Client: The target is a DUF1659 domain-containing protein from Evansella.

Target sequence: MGDLTSTRLSVVYIADYTTDGDPVFKVRQFRNILPQASNENLFNAAVAISSLQQHELHRVERNNSYELAE

Starting nanobody, numbered sequentially: QVQLVETGGGLVQAGGSLRLSCAASGNTSSINVYGWYRQAPGKQRELVAAIAALGIIDYADSVQGRFTISRDNAKNAVYLQMNSLTPEDTAVYFCNAARVDPRLRTVINNYWGQGTQVTVSS

Predicted structure:
């Protein structure tokens, strides 16, 4: 199958700062993302979920893995 | 407007389980995130779990692994399965629905249910 084998979404929050002012990150990962989900829709979902929690949204990442079989 | 009605609260022994339901009605087409919050007497309301599109879900650290949020789009309902309950989970649980503008990163509308009491006896 020449299909996408997995999609993972990572949502990175700033949870705190050290006394020196460096950010402390909190990462939430989601692995059962439908392969047809667009980057726009994933980003919009990440922004929506982030609005219900207290930490600042820092970054959203998508990672795709592909099987190279035909 | 959106109306939210919670059901499923009650008294349960420690170690037990409850399932909360939140029925949403009204103009729900623009709602893009649902949440469960809880408030114990004398404490601030805290987020317990949230669910957005595409299976994107977040949990408070204190409930991770014990609670499960889910959504049934056909029934316009949101659920909270609560397992391994302890007395520290005793609170009024509120359903929340929000319309978030992702470009502005701003909550445009925010709706709350009346709350349902969960009491966990030792």
């Amino acid at each position: 199958m020449g299909d996408l084998t997995s999609t993972r979404l990572s949502v990175v929050y700033i949870a705190d700062y050290t006394t020196d002012g460096d950010p402390v990150f909190k990462v939430r990962q989601f692995r059962n993302i439908l392969p047809q989900a667009s980057n726009e829709n994933l980003f919009n979902a990440a922004v929506a979920i982030s609005s219900l929690q207290q930490h600042e949204l820092h970054r959203v990442e998508r990672n795709n893995s592909y099987e190279l079989a035909e | 407007q959106v109306q939210l009605v919670e059901t499923g609260g009650g008294l349960v022994q420690a170690g037990g389980s409850l399932r909360l339901s939140c029925a949403a009605s009204g103009n729900t087409s623009s709602i893009n995130v649902y949440g469960w919050y809880r408030q114990a007497p004398g404490k601030q309301r805290e987020l317990v779990a949230a669910i957005a599109a595409l299976g994107i879900i977040d949990y408070a650290d204190s409930v991770q692994g014990r609670f499960t949020i889910s959504r049934d789009n056909a029934k316009n309902a949101v659920y909270l399965q609560m397992n391994s309950l302890t007395p520290e989970d005793t609170a009024v649980y509120f359903c929340n629905a929000a319309r978030v503008d992702p470009r502005l990163r701003t909550v445009i509308n925010n709706y709350w249910g009346q709350g349902t009491q969960v009491t966990v006896s030792s």

Consultant: However plausible, the structures and binding effects here are predictions, not measurements.

Client: The first mutant carries p.Gly55Ser, p.Ile56Leu, p.Asp58Thr and p.Arg105Tyr. In the binder's CDR2, Gly55 has no steady contact, Ile56 touches target Leu9, Phe30 and Ile49, and Asp58 meets Ile49 and salt-bridges Arg28. CDR3's Arg105 touches target Val47. Does it bind better?

Consultant: No, it is predicted to bind worse. Leu56 trades target Ile49 for Ala45 and Ala46, Tyr105 adds Phe43, and Ser55 stays free. Thr58 loses the link to Arg28, which may contribute.

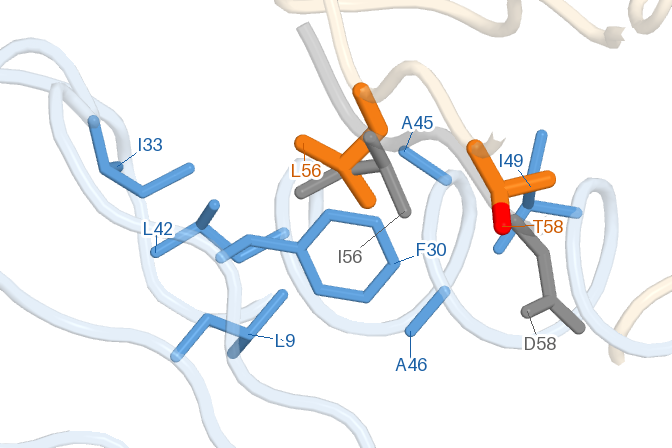
Mutations p.Ile56Leu and p.Asp58Thr, old side chains gray and new ones orange, with target Phe30 and Ile49 in blue. These views use one predicted model apiece and draw its polar contacts as dashes; the description keeps to bonds found in a majority of the models.

Client: Binder Tyr34 grazes target Leu52, Ile56 lies against Leu9, Phe30 and Ile49, and Tyr59's backbone hydrogen-bonds to Arg28. Is binding preserved with p.Tyr34Gly, p.Ile56Tyr and p.Tyr59Arg?

Consultant: No, predicted binding is greatly reduced, and no reliable complex emerges. Tyrosine may be too large at 56, or Gly34 may destabilize the fold.

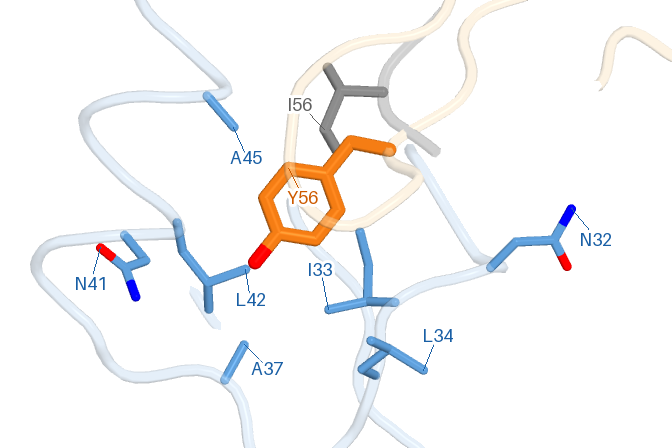
Mutation p.Ile56Tyr with target Ile33, Leu42 and Ala45.

Client: Binder Val33 touches Ala48, Ile49 and Leu52 on the target helix, Ala52 touches Ile49, and Pro102 meets Asn44 and Val47. Is the effect of p.Val33Asn, p.Ala52Met and p.Pro102Leu positive, negative or null?

Consultant: Strongly negative, in the prediction. The binder cannot be placed with confidence, but a polar asparagine and a long methionine plausibly suit this close, hydrophobic fit poorly.

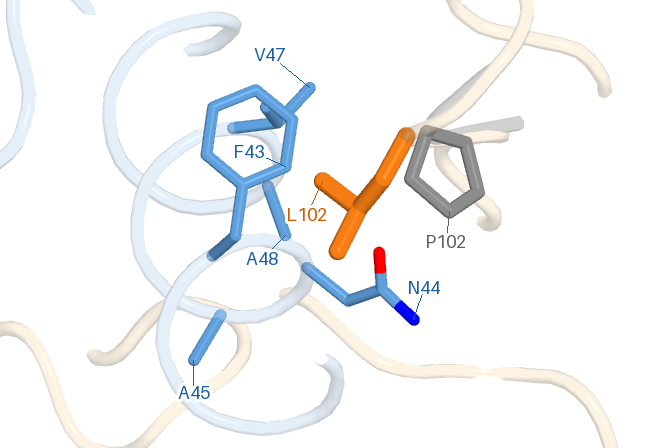
Mutation p.Pro102Leu, overlaid on the earlier pose, near target Asn44 and Val47.

Client: Binder Ala50 contacts target Ile49 and Leu52, Leu54 contacts Ala37, Asn41 and Leu42, and Val100 contacts Ala48 and Ser51. Should p.Ala50Trp, p.Leu54Ile and p.Val100Leu leave binding intact or change it?

Consultant: Expect a change, much for the worse, with no dependable pose. Tryptophan may overfill the space against the helix, though its effect isn't isolated.

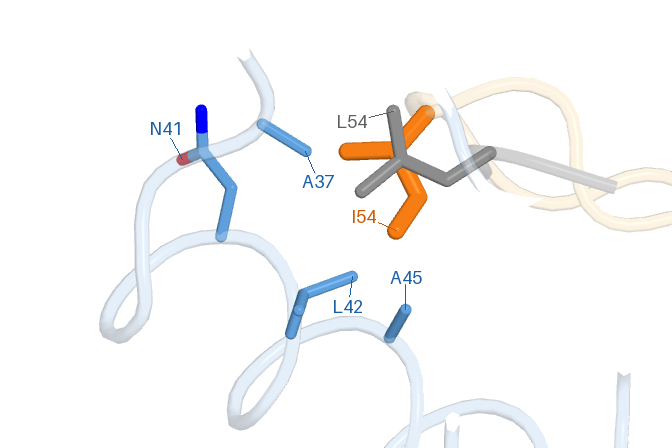
Mutation p.Leu54Ile beside target Ala37, Asn41 and Leu42.

Client: Binder Arg105 rests on target Val47. Your verdict on p.Arg105Gly alone: tighter, looser or the same?

Consultant: Looser, as modelled. Gly105 only brushes target Val47 and Ser51, and binder Pro102 loses Val47, although Ile56 gains Ala45. Arginine's long side chain probably supplies packing that glycine cannot.

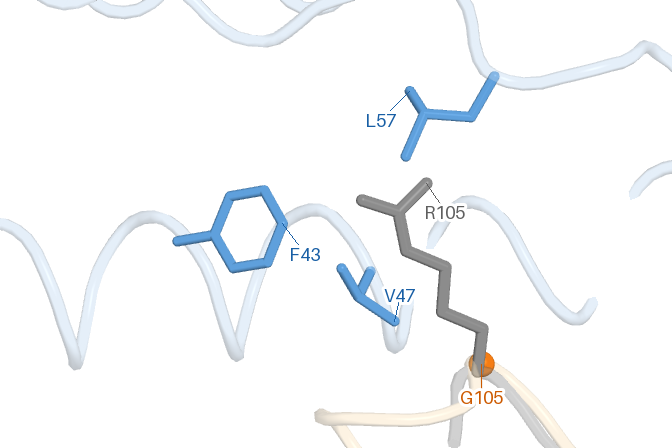
Mutation p.Arg105Gly near target Phe43, Val47 and Leu57.

Client: Binder Val33 sits on target Ala48, Ile49 and Leu52, Ala98 grazes Leu52, and Arg103 and Thr106 lack steady contacts. Do p.Val33Ala, p.Ala98Gly, p.Arg103Gly and p.Thr106Ile improve binding?

Consultant: No, computed binding is far worse, and the pose is uncertain. Trimming Val33 may remove central packing, while the glycines may loosen CDR3.

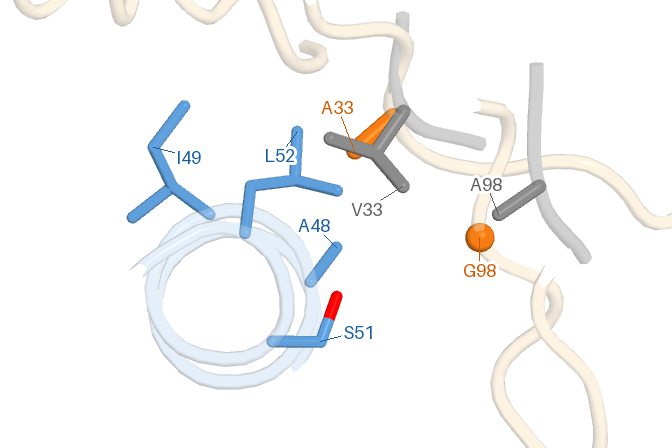
Mutations p.Val33Ala and p.Ala98Gly with target Ala48, Ile49 and Leu52.

Client: Binder Tyr34 skims target Leu52, Ile56 touches Leu9, Phe30 and Ile49, Pro102 touches Asn44 and Val47, and Asn110 has no steady partner. Is binding preserved with p.Tyr34His, p.Ile56Leu, p.Pro102Met and p.Asn110Ser?

Consultant: Preserved and improved, by prediction, so this replaces the start as the working design. Leu56 keeps the old contacts and adds target Ala45 and Ala46, Met102 adds Ala48, and Arg105 reaches Phe43. His34 and Ser110 gain nothing. Broader hydrophobic packing may explain it, but Leu56 also appears in the weaker first mutant and can't take the credit alone.

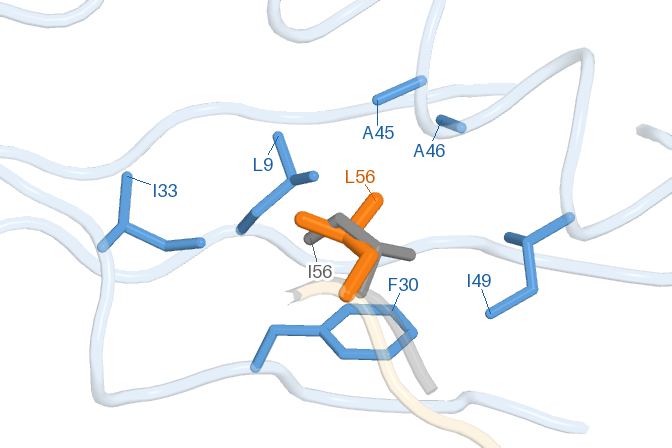
Mutation p.Ile56Leu among target Leu9, Phe30, Ala45, Ala46 and Ile49.

Client: Binder Val33 now touches target Ala48 and Leu52, Ala50 touches Ile49, and Ala53 grazes Ala45. Are p.Val33Met, p.Ala50Gly and p.Ala53Tyr positive, negative or null for affinity?

Consultant: Sharply negative, as computed. Met33 adds target Ile49 and Tyr53 leans on Ala45, but Gly50 hardly reaches the helix. Binder Leu54, Leu56 and Met102 lose Ala37, Ala46 and Ala48 respectively, suggesting that the added bulk displaces its neighbours.

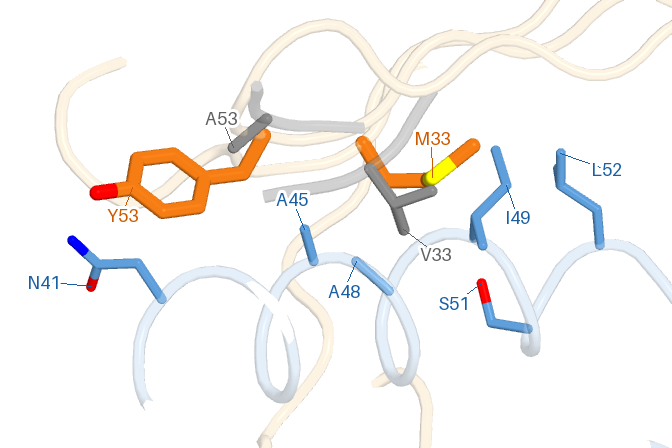
Mutations p.Val33Met and p.Ala53Tyr along target Ala45, Ile49 and Leu52.

Client: Binder Asp58 lies against target Arg28 and Ile49, forming a salt bridge with the arginine. Should I expect p.Asp58Asn to leave binding intact or change it?

Consultant: The predicted change is for the better, and it joins the working design. Asn58 hydrogen-bonds to target Arg28 and keeps Ile49, while binder Met102 loses Ala48 and Arg105 loses Phe43. A neutral amide may be easier to bury beside Ile49 while still holding Arg28, which the earlier threonine doesn't do.

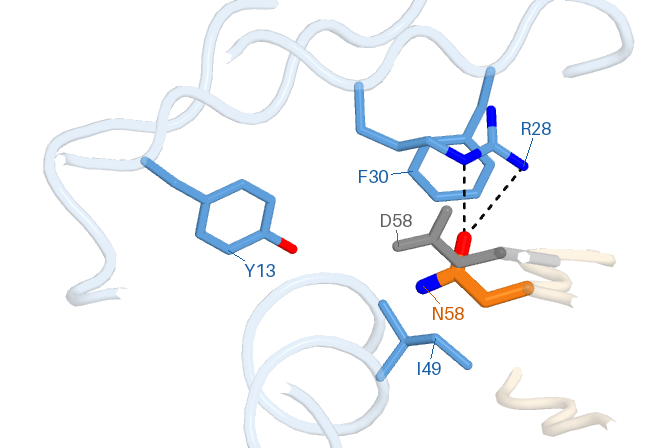
Mutation p.Asp58Asn beside target Arg28 and Ile49.

Client: Binder Ile57's backbone hydrogen-bonds to target Arg28, Val100 touches Ala48 and Ser51, Met102 touches Asn44 and Val47, and Val107 skims Ser51 and Leu52. Tighter, looser or the same with p.Ile57Trp, p.Val100Met, p.Met102Gln and p.Val107Leu?

Consultant: Much looser, in the model. Trp57 adds packing against target Arg28 and Phe30, and Gln102 keeps the same partners, but Met100 loses Ala48 and Leu107 disengages. A poorer CDR3 fit may outweigh the new contacts.

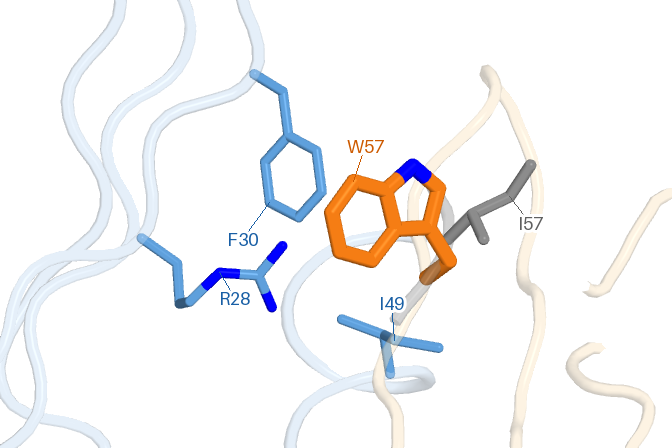
Mutation p.Ile57Trp with target Arg28 and Phe30.

Client: Binder Val33 meets target Ala48, Ile49 and Leu52, Ala52 meets Ile49, Leu54 meets Ala37, Asn41 and Leu42, and Ile57's backbone holds Arg28. Do p.Val33Trp, p.Ala52Leu, p.Leu54Phe and p.Ile57Val make it bind better?

Consultant: No, predicted binding falls steeply, leaving no trustworthy pose. Enlarging several helix-facing side chains probably crowds the interface.

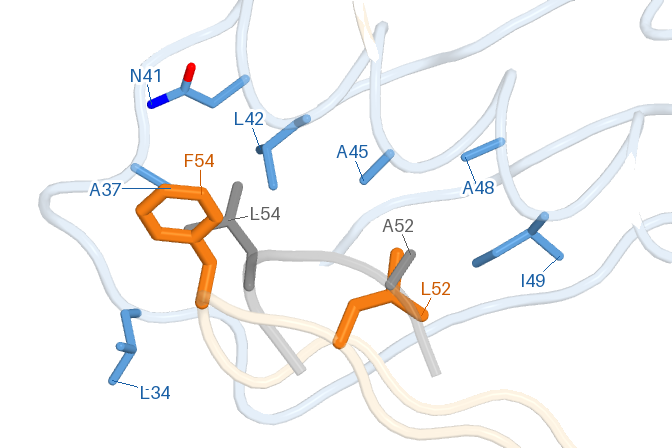
Mutations p.Leu54Phe and p.Ala52Leu near target Ala37, Leu42 and Ile49.

Client: Binder Asn32 brushes target Ala48, while Gly55 and Leu104 make no lasting contact. Is binding preserved with p.Asn32Asp, p.Gly55Asp and p.Leu104Arg?

Consultant: It is predicted to improve, and this becomes the working design. Asp32 still brushes Ala48, and Asp55 and Arg104 stay free, but binder Arg105 now reaches target Leu57. The mutated residues' contacts don't explain the gain; charge or loop shape might.

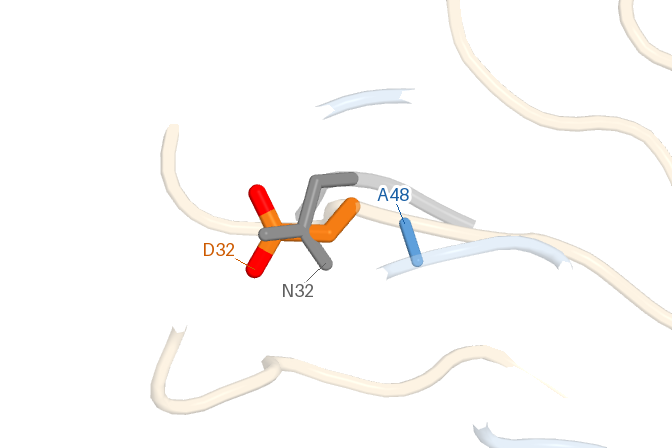
Mutation p.Asn32Asp near target Ala48.

Client: Binder Asp32 and Ala53 graze target Ala48 and Ala45 respectively, and Leu54 touches Ala37, Asn41 and Leu42. Is the effect of p.Asp32Glu, p.Ala53Glu and p.Leu54Ile positive, negative or null?

Consultant: Negative, as modelled. Both glutamates stay peripheral. Ile54 keeps target Leu42 but trades Ala37 and Asn41 for Ala45, and binder Leu56 loses Ile49. Isoleucine branches nearer the backbone and may fit less well here.

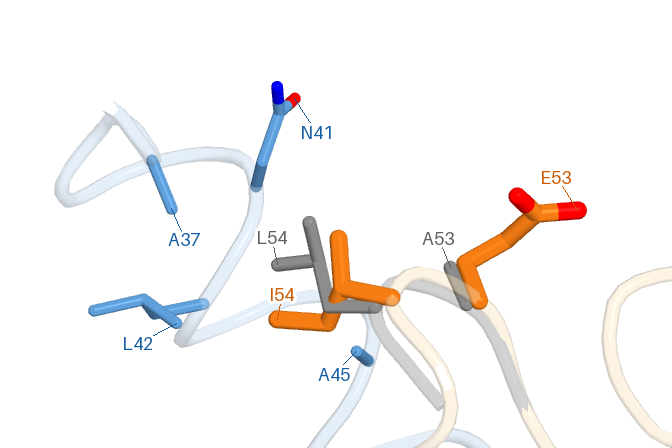
Mutations p.Leu54Ile and p.Ala53Glu with target Ala37, Asn41, Leu42 and Ala45.

Client: Binder Ala50 skims target Ile49 and Leu52, Ala52 touches Ile49, and Val100 touches Ala48 and Ser51. Arg105 lies on target Val47 and Leu57, hydrogen-bonding to the latter's backbone. Should p.Ala50Val, p.Ala52Val, p.Val100His and p.Arg105Leu leave binding intact?

Consultant: Expect a large change for the worse, without a convincing pose. The valines and histidine may crowd the helix, and leucine's side chain cannot make that hydrogen bond.

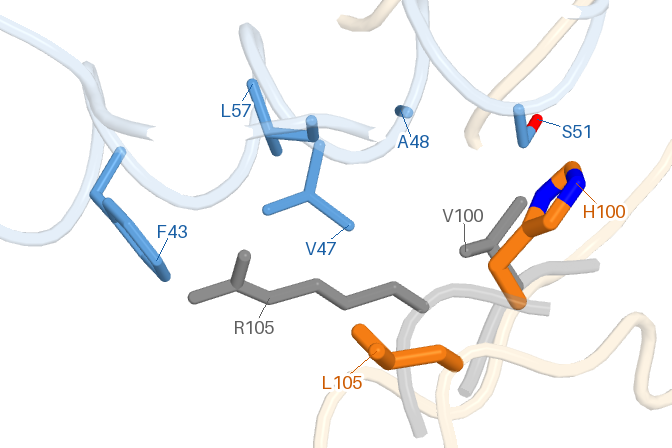
Mutations p.Val100His and p.Arg105Leu, overlaid on the earlier pose, near target Val47, Ser51 and Leu57.

Client: Binder Val33 covers target Ala48, Ile49 and Leu52, Ala52 meets Ile49, and Arg105 holds Val47 and Leu57. What is the verdict on p.Val33Ile, p.Ala52Lys and p.Arg105Ile: tighter, looser or the same?

Consultant: Far looser, by prediction, and the binder's placement is unresolved. Burying lysine against Ile49 could be costly, as could losing arginine's reach.

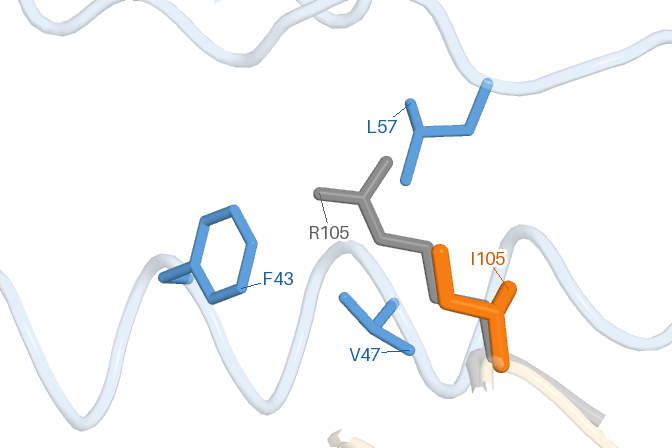
Mutation p.Arg105Ile, overlaid on the earlier pose, near target Val47 and Leu57.

Client: Binder Val100 sits against target Ala48 and Ser51. Does p.Val100Phe alone improve binding?

Consultant: No, computed binding is much worse. Phe100 keeps target Ser51 but swaps Ala48 for Val47. Binder Val33 loses Ala48 and Ile49, and Arg105 loses its packing against Leu57. The ring seems to wedge the surfaces apart.

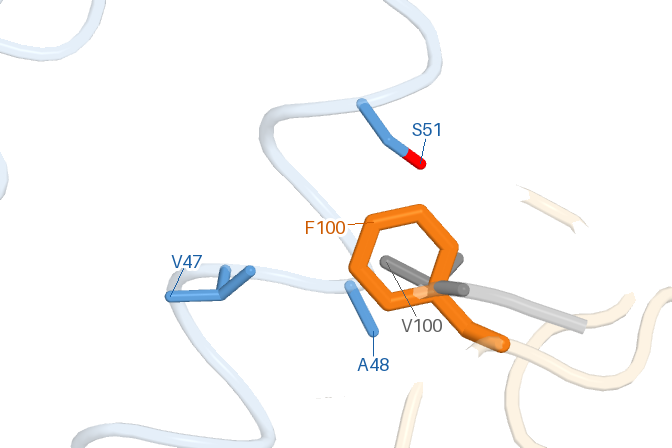
Mutation p.Val100Phe beside target Val47, Ala48 and Ser51.

Client: Which design comes out best?

Consultant: The working design carrying p.Asn32Asp, p.Tyr34His, p.Gly55Asp, p.Ile56Leu, p.Asp58Asn, p.Pro102Met, p.Leu104Arg and p.Asn110Ser. It is predicted to be far better than the start, with a confidently modelled interface.

Final sequence: QVQLVETGGGLVQAGGSLRLSCAASGNTSSIDVHGWYRQAPGKQRELVAAIAALDLINYADSVQGRFTISRDNAKNAVYLQMNSLTPEDTAVYFCNAARVDMRRRTVINSYWGQGTQVTVSS

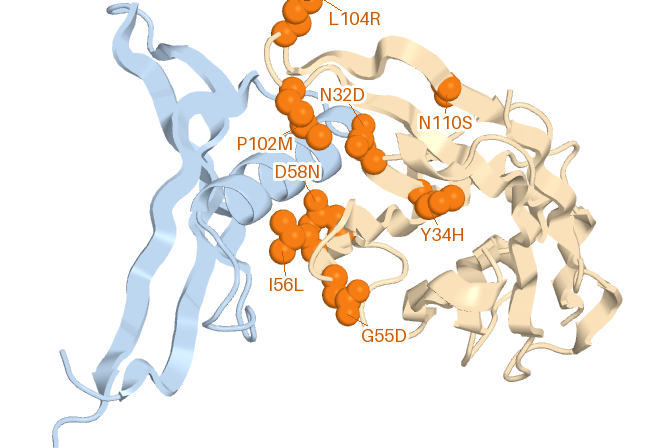
The final complex, with the target pale blue, the binder pale orange and side chains that differ from the start as orange spheres.

Client: What does this target want from a binder?

Consultant: The predictions favor a snug, mostly hydrophobic fit along the target helix from Asn41 to Leu52. Compact binder residues Val33, Ala52 and Val100 cover the area around target Ala48 and Ile49, with framework Leu47 against Leu52. Longer aliphatic side chains suit the flanks: binder Leu54 by target Ala37 and Leu42, Leu56 by Leu9 and Phe30, and Met102 by Asn44 and Val47.

At the edges, they favor hydrogen bonds, from neutral Asn58 and the Ile57 backbone to target Arg28, and from a long Arg105 to the backbone of target Leu57.

They argue against phenylalanine at binder position 100 and glycine at 105, each seen in isolation. Added bulk at 33, 50 or 52 also looks unfavorable, though that evidence comes only from combined mutations.